The surface that this binder covered was a stretch of helices, where nonpolar side chains lay among charged and polar ones. It belonged to a fungal protein from the Nectriaceae, annotated as an NACHT-NTPase and P-loop NTPases N-terminal domain-containing protein, and the sequence here may be just one domain of it.

The target: MSVGVGVGDFIKILELVTQARKRFVDAPSQYNGISNDLRNFSNIVQDIDVLLSGCEPGPEQRANLQSIRDDSSSLLSDLLERLDKDREIGVRSTSTTQCVKKAWKRFNWGLDDVQDFRSRISLNLALLNTIEGQLSRY

The starting binder, a nanobody of 118 residues: QVQLVESGGGLVQPGGSLRLSCAASGFNFKIYDMNWYRQVPGQGLEWVTSIGIGGTTKYADSVKGRFTVSRDNPKSTVSLQMNSLKPEDTGVYYCMAENVLDSDDEHWGQGTQVTVSS

In silico complex, binder last:
Amino acid sequence: MSVGVGVGDFIKILELVTQARKRFVDAPSQYNGISNDLRNFSNIVQDIDVLLSGCEPGPEQRANLQSIRDDSSSLLSDLLERLDKDREIGVRSTSTTQCVKKAWKRFNWGLDDVQDFRSRISLNLALLNTIEGQLSRY
Amino acid sequence: QVQLVESGGGLVQPGGSLRLSCAASGFNFKIYDMNWYRQVPGQGLEWVTSIGIGGTTKYADSVKGRFTVSRDNPKSTVSLQMNSLKPEDTGVYYCMAENVLDSDDEHWGQGTQVTVSS
């Protein structure tokens, strides 16, 4: 009966990434790469969550999953905190179009910030894909 | 076969408490954000609270500090503890489930009546 932090940990990551996806619905096109990365990440996290409900990972896989969870949680939480500095970013359609545009201008990630986020999330995506392949073989 | 069934509504005096429950079946509950809405007499449908698949809660300003939402994934239920009830809280309370991977995939319950009256 392994009940540690496995299933709950990745459902929380799925929550964070899907919340971030919702915030990027109205994002300017310069952030389309991030939107795509968030979508791909949410899909692999969901796949991992399903696999973990059906099998126990080995000790090395569990350690790697914990490391990925910690890094992904930090990365996504930091993104959500930055988005939360401005309540009009992707929250709902009740804000005016002008207010939403101003909020995204205040968000103001440059090319380096975009590339840094994309590099970090892509690494975690690749690591999860590797583990997903390992878990699926059994 | 998808069902959301609310229960726990009733008549209560101002200042009293009620606990609503929403039982879900026929879908993969753990990937749905769960929401409570209410229809207050003379007003439209109003969002009350949400609880995410990872347990994050959000509350409308009018209920913060008085209402507590929780979910139990093994039992496929969401609950709403309502304390310090006011006449303004009177209405039909609806449970709503939204798939976090597909926003077009949502389910609504039939509602339960809450009446706060002396």

However believable they sound, all the structures and binding effects here were computed, and none was measured. Residues are numbered sequentially along each chain, with no antibody numbering scheme.

At the start, the binder's CDR1 formed salt bridges to the target's Lys22 and Asp49. CDR2 gathered around Glu15 and reached Ile11 and Leu14, while CDR3 rested on Thr18 and Gln46. Each round was made from, and compared with, the best design so far, which we will call the reference.

## Round 1: G55D

We begin in the binder's CDR2 with the mutation G55D. Gly55 had made a backbone hydrogen bond to the target's Glu15.

The predicted outcome was a gain of affinity, and the variant became the reference. Asp55 only grazed Glu15, so the contacts did not explain the gain, especially as two acidic side chains would ordinarily repel.

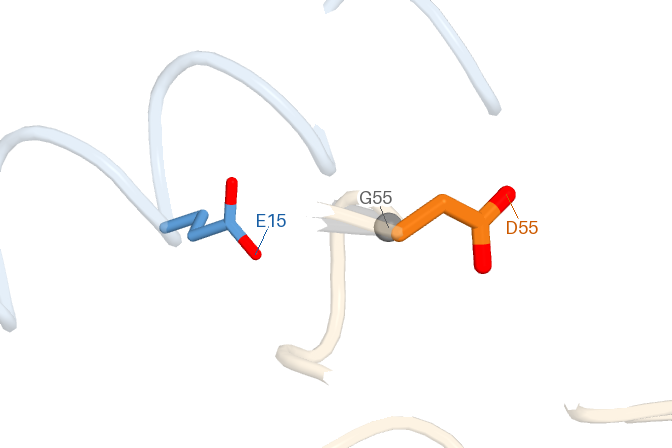
G55D beside the target's Glu15, with the old side chain in gray, the new one in orange and target residues in blue. Only one of the repeated predictions is pictured each time, with dashes for its possible hydrogen bonds; the text follows the consensus of the predictions, so the two can differ.

## Round 2: I53F

I53F put an aromatic ring into CDR2. Ile53 had packed against the target's Ile11, Leu14 and Glu15, and its backbone had hydrogen-bonded to Glu15.

With this mutation, recognition of the target was expected to deteriorate sharply, and Ile53 stayed. No reliable bound arrangement emerged. Phenylalanine is also hydrophobic, so the likely trouble was the fit of a broad, rigid ring against the helix.

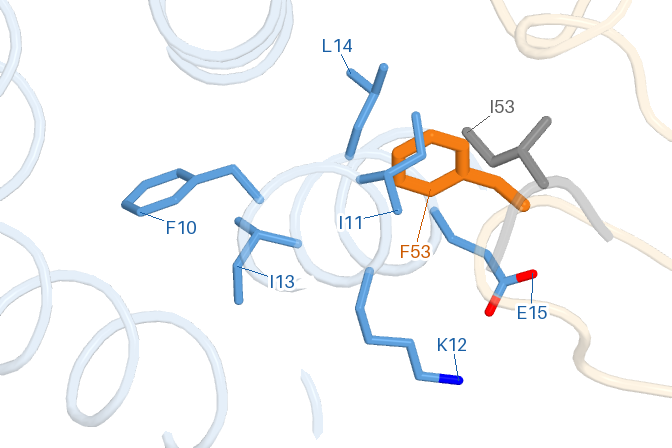
I53F laid onto the earlier design's pose, with target residues Phe10 through Glu15.

## Round 3: G52Y

Next door, G52Y placed a large side chain where there had been none. Gly52 had made only glancing contact with the target's Glu15.

In the model, this made the binder stickier toward the target, and Tyr52 joined the reference. It packed against Glu15 and Gln19, while the binder's Ile53 lost its backbone hydrogen bond to Glu15. Polar side chains have nonpolar stems, and covering these with a ring probably outweighed the lost bond.

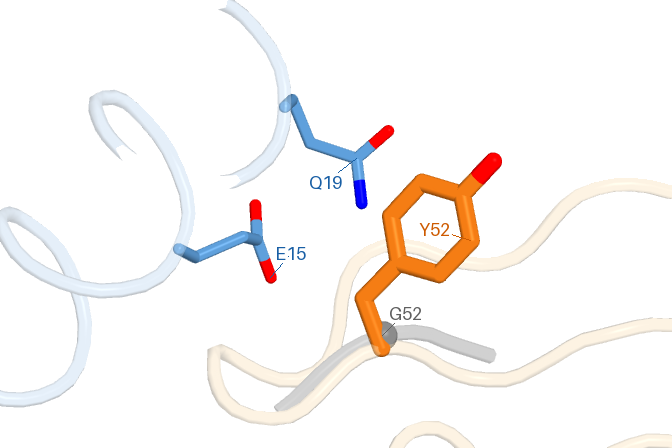
G52Y with the target's Glu15 and Gln19.

## Round 4: Y52K

Y52K exchanged that ring, which lay on the target's Glu15 and Gln19, for a flexible, positively charged chain.

The variant's predicted affinity was far lower than that of the reference, which kept Tyr52. The model could not place the binder with confidence. Although lysine might have paired with Glu15, it offered no flat face, and its charge may have come too near the target's Lys22.

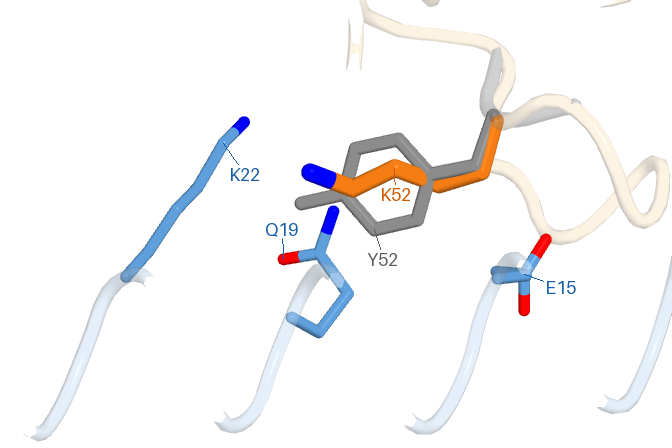
Y52K superimposed on the earlier design's pose, near the target's Glu15, Gln19 and Lys22.

## Round 5: V100L

Moving to CDR3, V100L lengthened a hydrophobic side chain by one carbon. Val100 had sat against the target's Thr18.

Here the prediction was a large loss of affinity, so valine remained. Leu100 packed on the target's Lys22 instead and made a backbone hydrogen bond to Arg21. Its neighbour in the binder, Leu101, moved from Gln46 to Leu14. The longer side chain apparently displaced the loop, and the new contacts did not make up for the old.

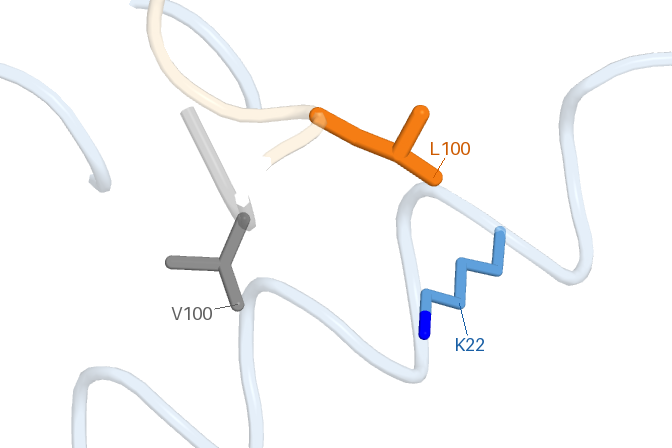
V100L by the target's Lys22, with the old binder laid onto the new pose.

## Round 6: T56N and V100Y

This round paired T56N in CDR2 with V100Y in CDR3. In the reference, Thr56 hydrogen-bonded to the target's Lys12 and Glu15, and Val100 packed on Thr18.

Together, the mutations were predicted to impair recognition severely, and neither was kept. The binder had no trustworthy placement. Tyrosine may have been too bulky, or asparagine may have missed threonine's hydrogen bonds, but the two effects could not be separated.

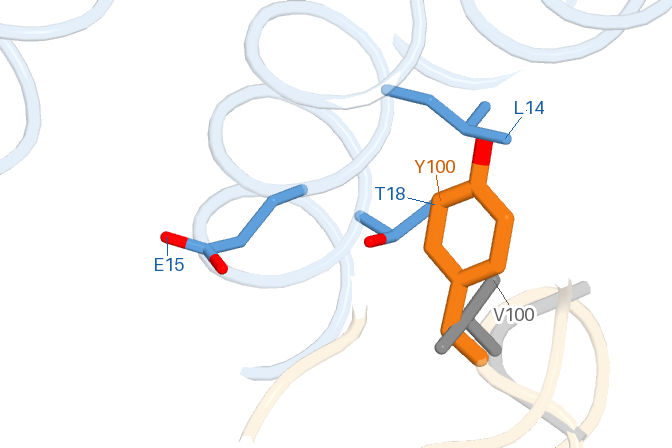
V100Y laid onto the earlier design's pose, with the target's Leu14, Glu15 and Thr18.

## Round 7: Y52H and I53V

Y52H and I53V shrank two adjacent CDR2 side chains. Tyr52 had covered the target's Glu15 and Gln19, and Ile53 had covered Ile11, Leu14 and Glu15.

The pair left the modelled binder much less sticky, and the reference stood. No convincing complex was found. Trimming both residues plausibly removed too much packing, though neither could be blamed individually.

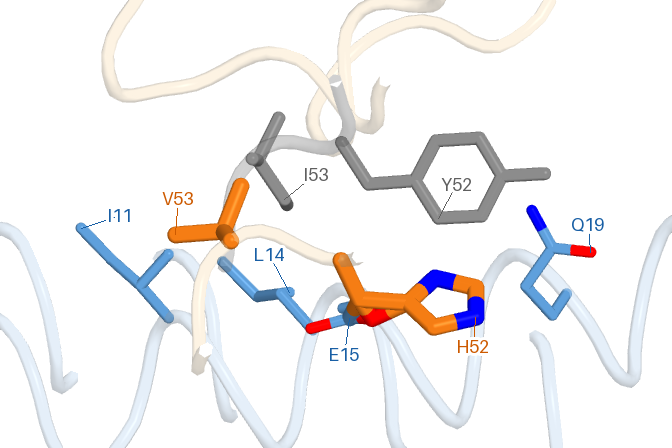
Y52H and I53V with the target's Ile11, Leu14, Glu15 and Gln19.

## Round 8: D33N

In CDR1, D33N removed a charge while preserving shape. Asp33 had formed a salt bridge with the target's Lys22 and a hydrogen bond with Gln19.

Compared with the reference, the variant's computed affinity was much lower, and Asp33 was retained. The binder's position became uncertain. Asparagine can form hydrogen bonds but no salt bridge, which suggested that the negative charge facing Lys22 mattered.

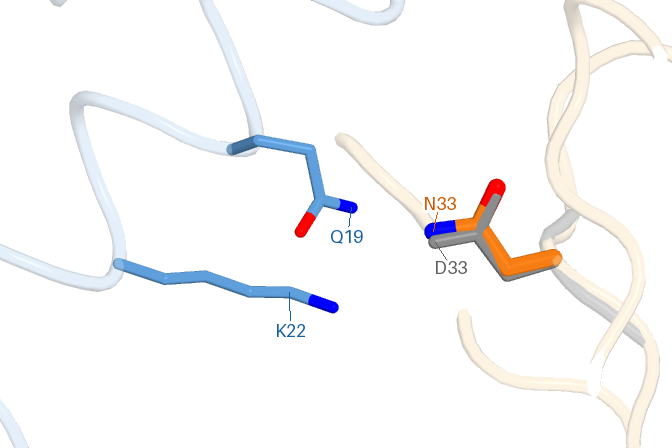
D33N superimposed on the earlier design's pose, with the target's Gln19 and Lys22.

## Round 9: I53K

I53K brought a positive charge to the place where the binder's Ile53 met the target's Ile11, Leu14 and Glu15.

A steep loss of affinity was predicted, and the mutation was dropped. The model gave no dependable binding mode. Ile11 and Leu14 presumably made poor company for a charge, even with Glu15 nearby. Taken with the phenylalanine result, this pointed to a need for both nonpolar character and a suitable shape.

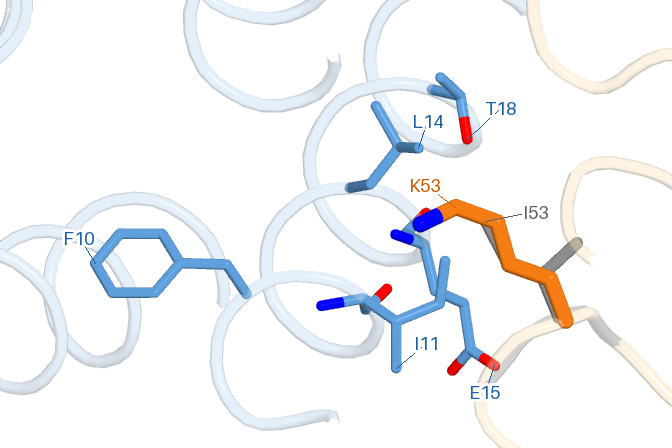
I53K laid onto the earlier design's pose, among the target's Phe10, Ile11, Leu14, Glu15 and Thr18.

## Round 10: V100T

V100T swapped one methyl group for a hydroxyl in the CDR3 residue that rested on the target's Thr18.

With threonine there, recognition was expected to worsen greatly, so the reference kept Val100. Thr100 still packed on Thr18, and the contacts alone did not account for the drop. Perhaps the hydroxyl gave up water without finding a partner. Along with the leucine result, this suggested a site for something both small and nonpolar.

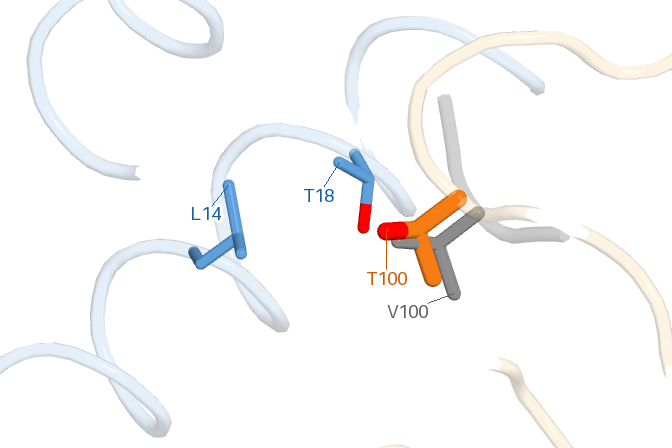
V100T with the target's Leu14 and Thr18.

## Round 11: K30R and L101Q

K30R in CDR1 came together with L101Q in CDR3. Lys30 had packed on the target's Ile11 and formed a salt bridge with Asp49, while Leu101 had leaned on Gln46.

These mutations rendered the binder stickier in the prediction, and both entered the reference. Arg30 preserved the lysine's contacts. Gln101 hydrogen-bonded to the target's Arg21, Ser42 and Gln46, also packing against Ser42 and bonding to its backbone. Elsewhere, the binder's Ile31 came to rest on Gln46. An amide, which both donates and accepts hydrogen bonds, seemed well suited to this polar patch, but neither mutation was tested alone.

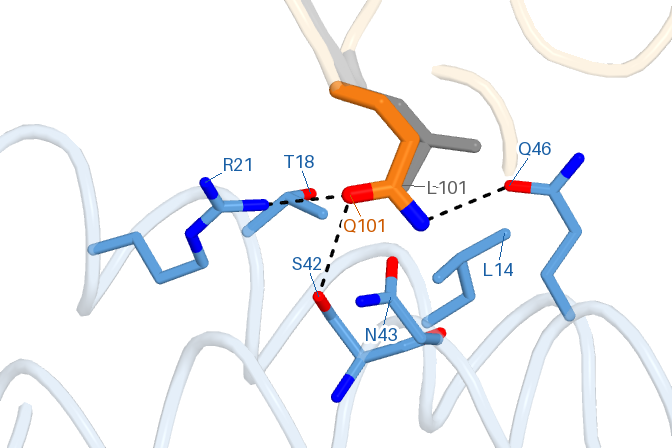
L101Q among the target's Leu14, Thr18, Arg21, Ser42, Asn43 and Gln46.

## Round 12: R30G and T56L

R30G removed the CDR1 side chain that touched the target's Ile11 and paired with Asp49. T56L replaced the CDR2 threonine that hydrogen-bonded to Lys12 and Glu15.

The variant's predicted affinity fell far below that of the reference, and both mutations were discarded. No credible docked arrangement remained. Glycine could not supply the salt bridge, nor leucine the side-chain hydrogen bonds, and either loss might have been enough.

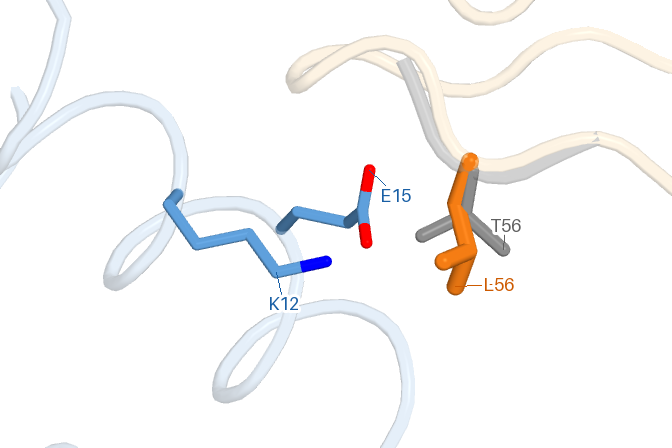
T56L superimposed on the earlier design's pose, with the target's Lys12 and Glu15.

## Round 13: I31Y

I31Y enlarged a CDR1 residue whose only packing partner had been the target's Gln46.

The computed result was a gain of affinity, giving a new reference. Tyr31 packed against the target's Ile11, Leu14, Gln46, Asp49 and Val50, and hydrogen-bonded to Asp49. The binder's Thr56 also gained a backbone hydrogen bond to Glu15. Tyrosine probably suited this spot because its ring reached a hydrophobic patch while its hydroxyl could engage the acid at the edge.

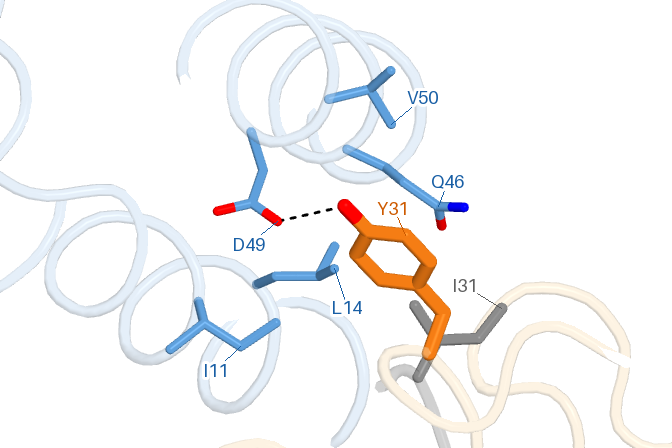
I31Y with the target's Ile11, Leu14, Gln46, Asp49 and Val50.

## Round 14: G54K

G54K added a long, charged side chain to CDR2, where the backbone of Gly54 had hydrogen-bonded to the target's Glu15.

Recognition was predicted to suffer badly, and glycine stayed. The model settled on no clear complex. There may have been no room for lysine so close to the helix, or the loop may have needed a bend that glycine adopts most easily.

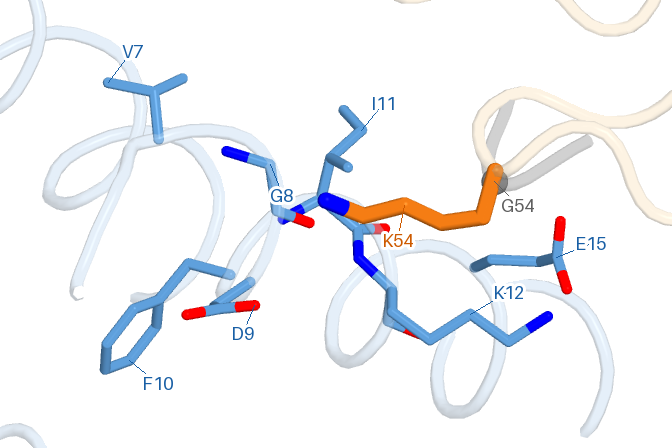
G54K laid onto the earlier design's pose, with the target's Val7 through Lys12 and Glu15.

## Round 15: Y31L

Y31L put an aliphatic side chain in place of the CDR1 tyrosine, which had spanned the target's Ile11, Leu14, Gln46, Asp49 and Val50 and hydrogen-bonded to Asp49.

This made the modelled binder less sticky, so Tyr31 was kept. Leu31 reached only Gln46. The binder's Arg30 lost its packing on Ile11 and a hydrogen bond to the backbone of Val7, although Gln101 gained packing on Gln46. Like isoleucine before it, leucine apparently lacked tyrosine's reach and its hydroxyl.

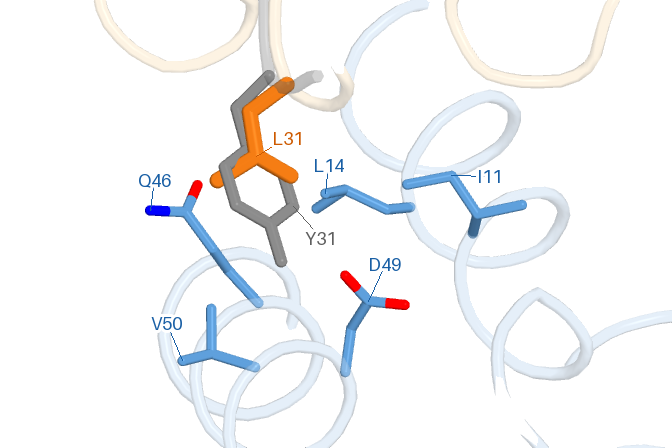
Y31L with the target's Ile11, Leu14, Gln46, Asp49 and Val50.

## What the target wanted

The best design overall came from round 13 and carried K30R, I31Y, G52Y, G55D and L101Q. It was predicted to bind far better than the start, with a confidently modelled interface.

Its sequence: QVQLVESGGGLVQPGGSLRLSCAASGFNFRYYDMNWYRQVPGQGLEWVTSIYIGDTTKYADSVKGRFTVSRDNPKSTVSLQMNSLKPEDTGVYYCMAENVQDSDDEHWGQGTQVTVSS

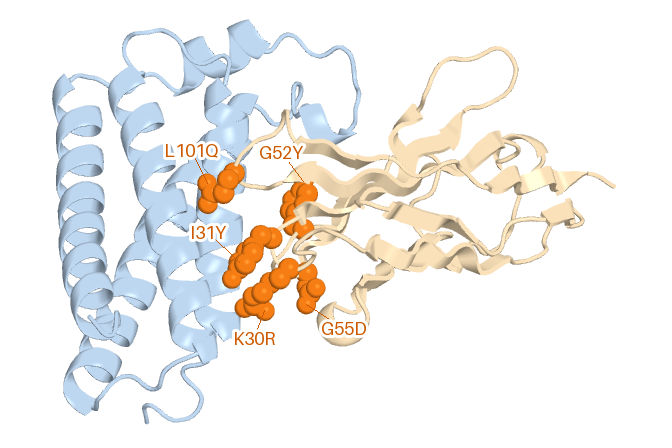
The whole final complex, with the target in pale blue, the binder in pale orange and side chains that differ from the start as orange spheres.

The predictions favored covering the target's Ile11, Leu14 and Val50 with the binder's Tyr31 and Ile53, laying the ring of Tyr52 across Glu15 and Gln19, and setting a small, nonpolar Val100 on Thr18.

Around that packing, they favored polar partners: an acid at binder position 33 for the target's Lys22, which the binder's Glu98 also engaged, and a base at position 30 for Asp49. Gln101 suited Arg21, Ser42 and Gln46, and Thr56 suited Lys12 and Glu15, although positions 30, 56 and 101 were only ever changed in pairs. Gly54 and Asp55 ended up holding Glu15 through their backbones.

What the predictions advised against was lysine at binder positions 52, 53 or 54, even with Glu15 close by, along with a ring at 53, a neutral amide at 33, a smaller aliphatic residue at 31, and anything larger or more polar than valine at 100.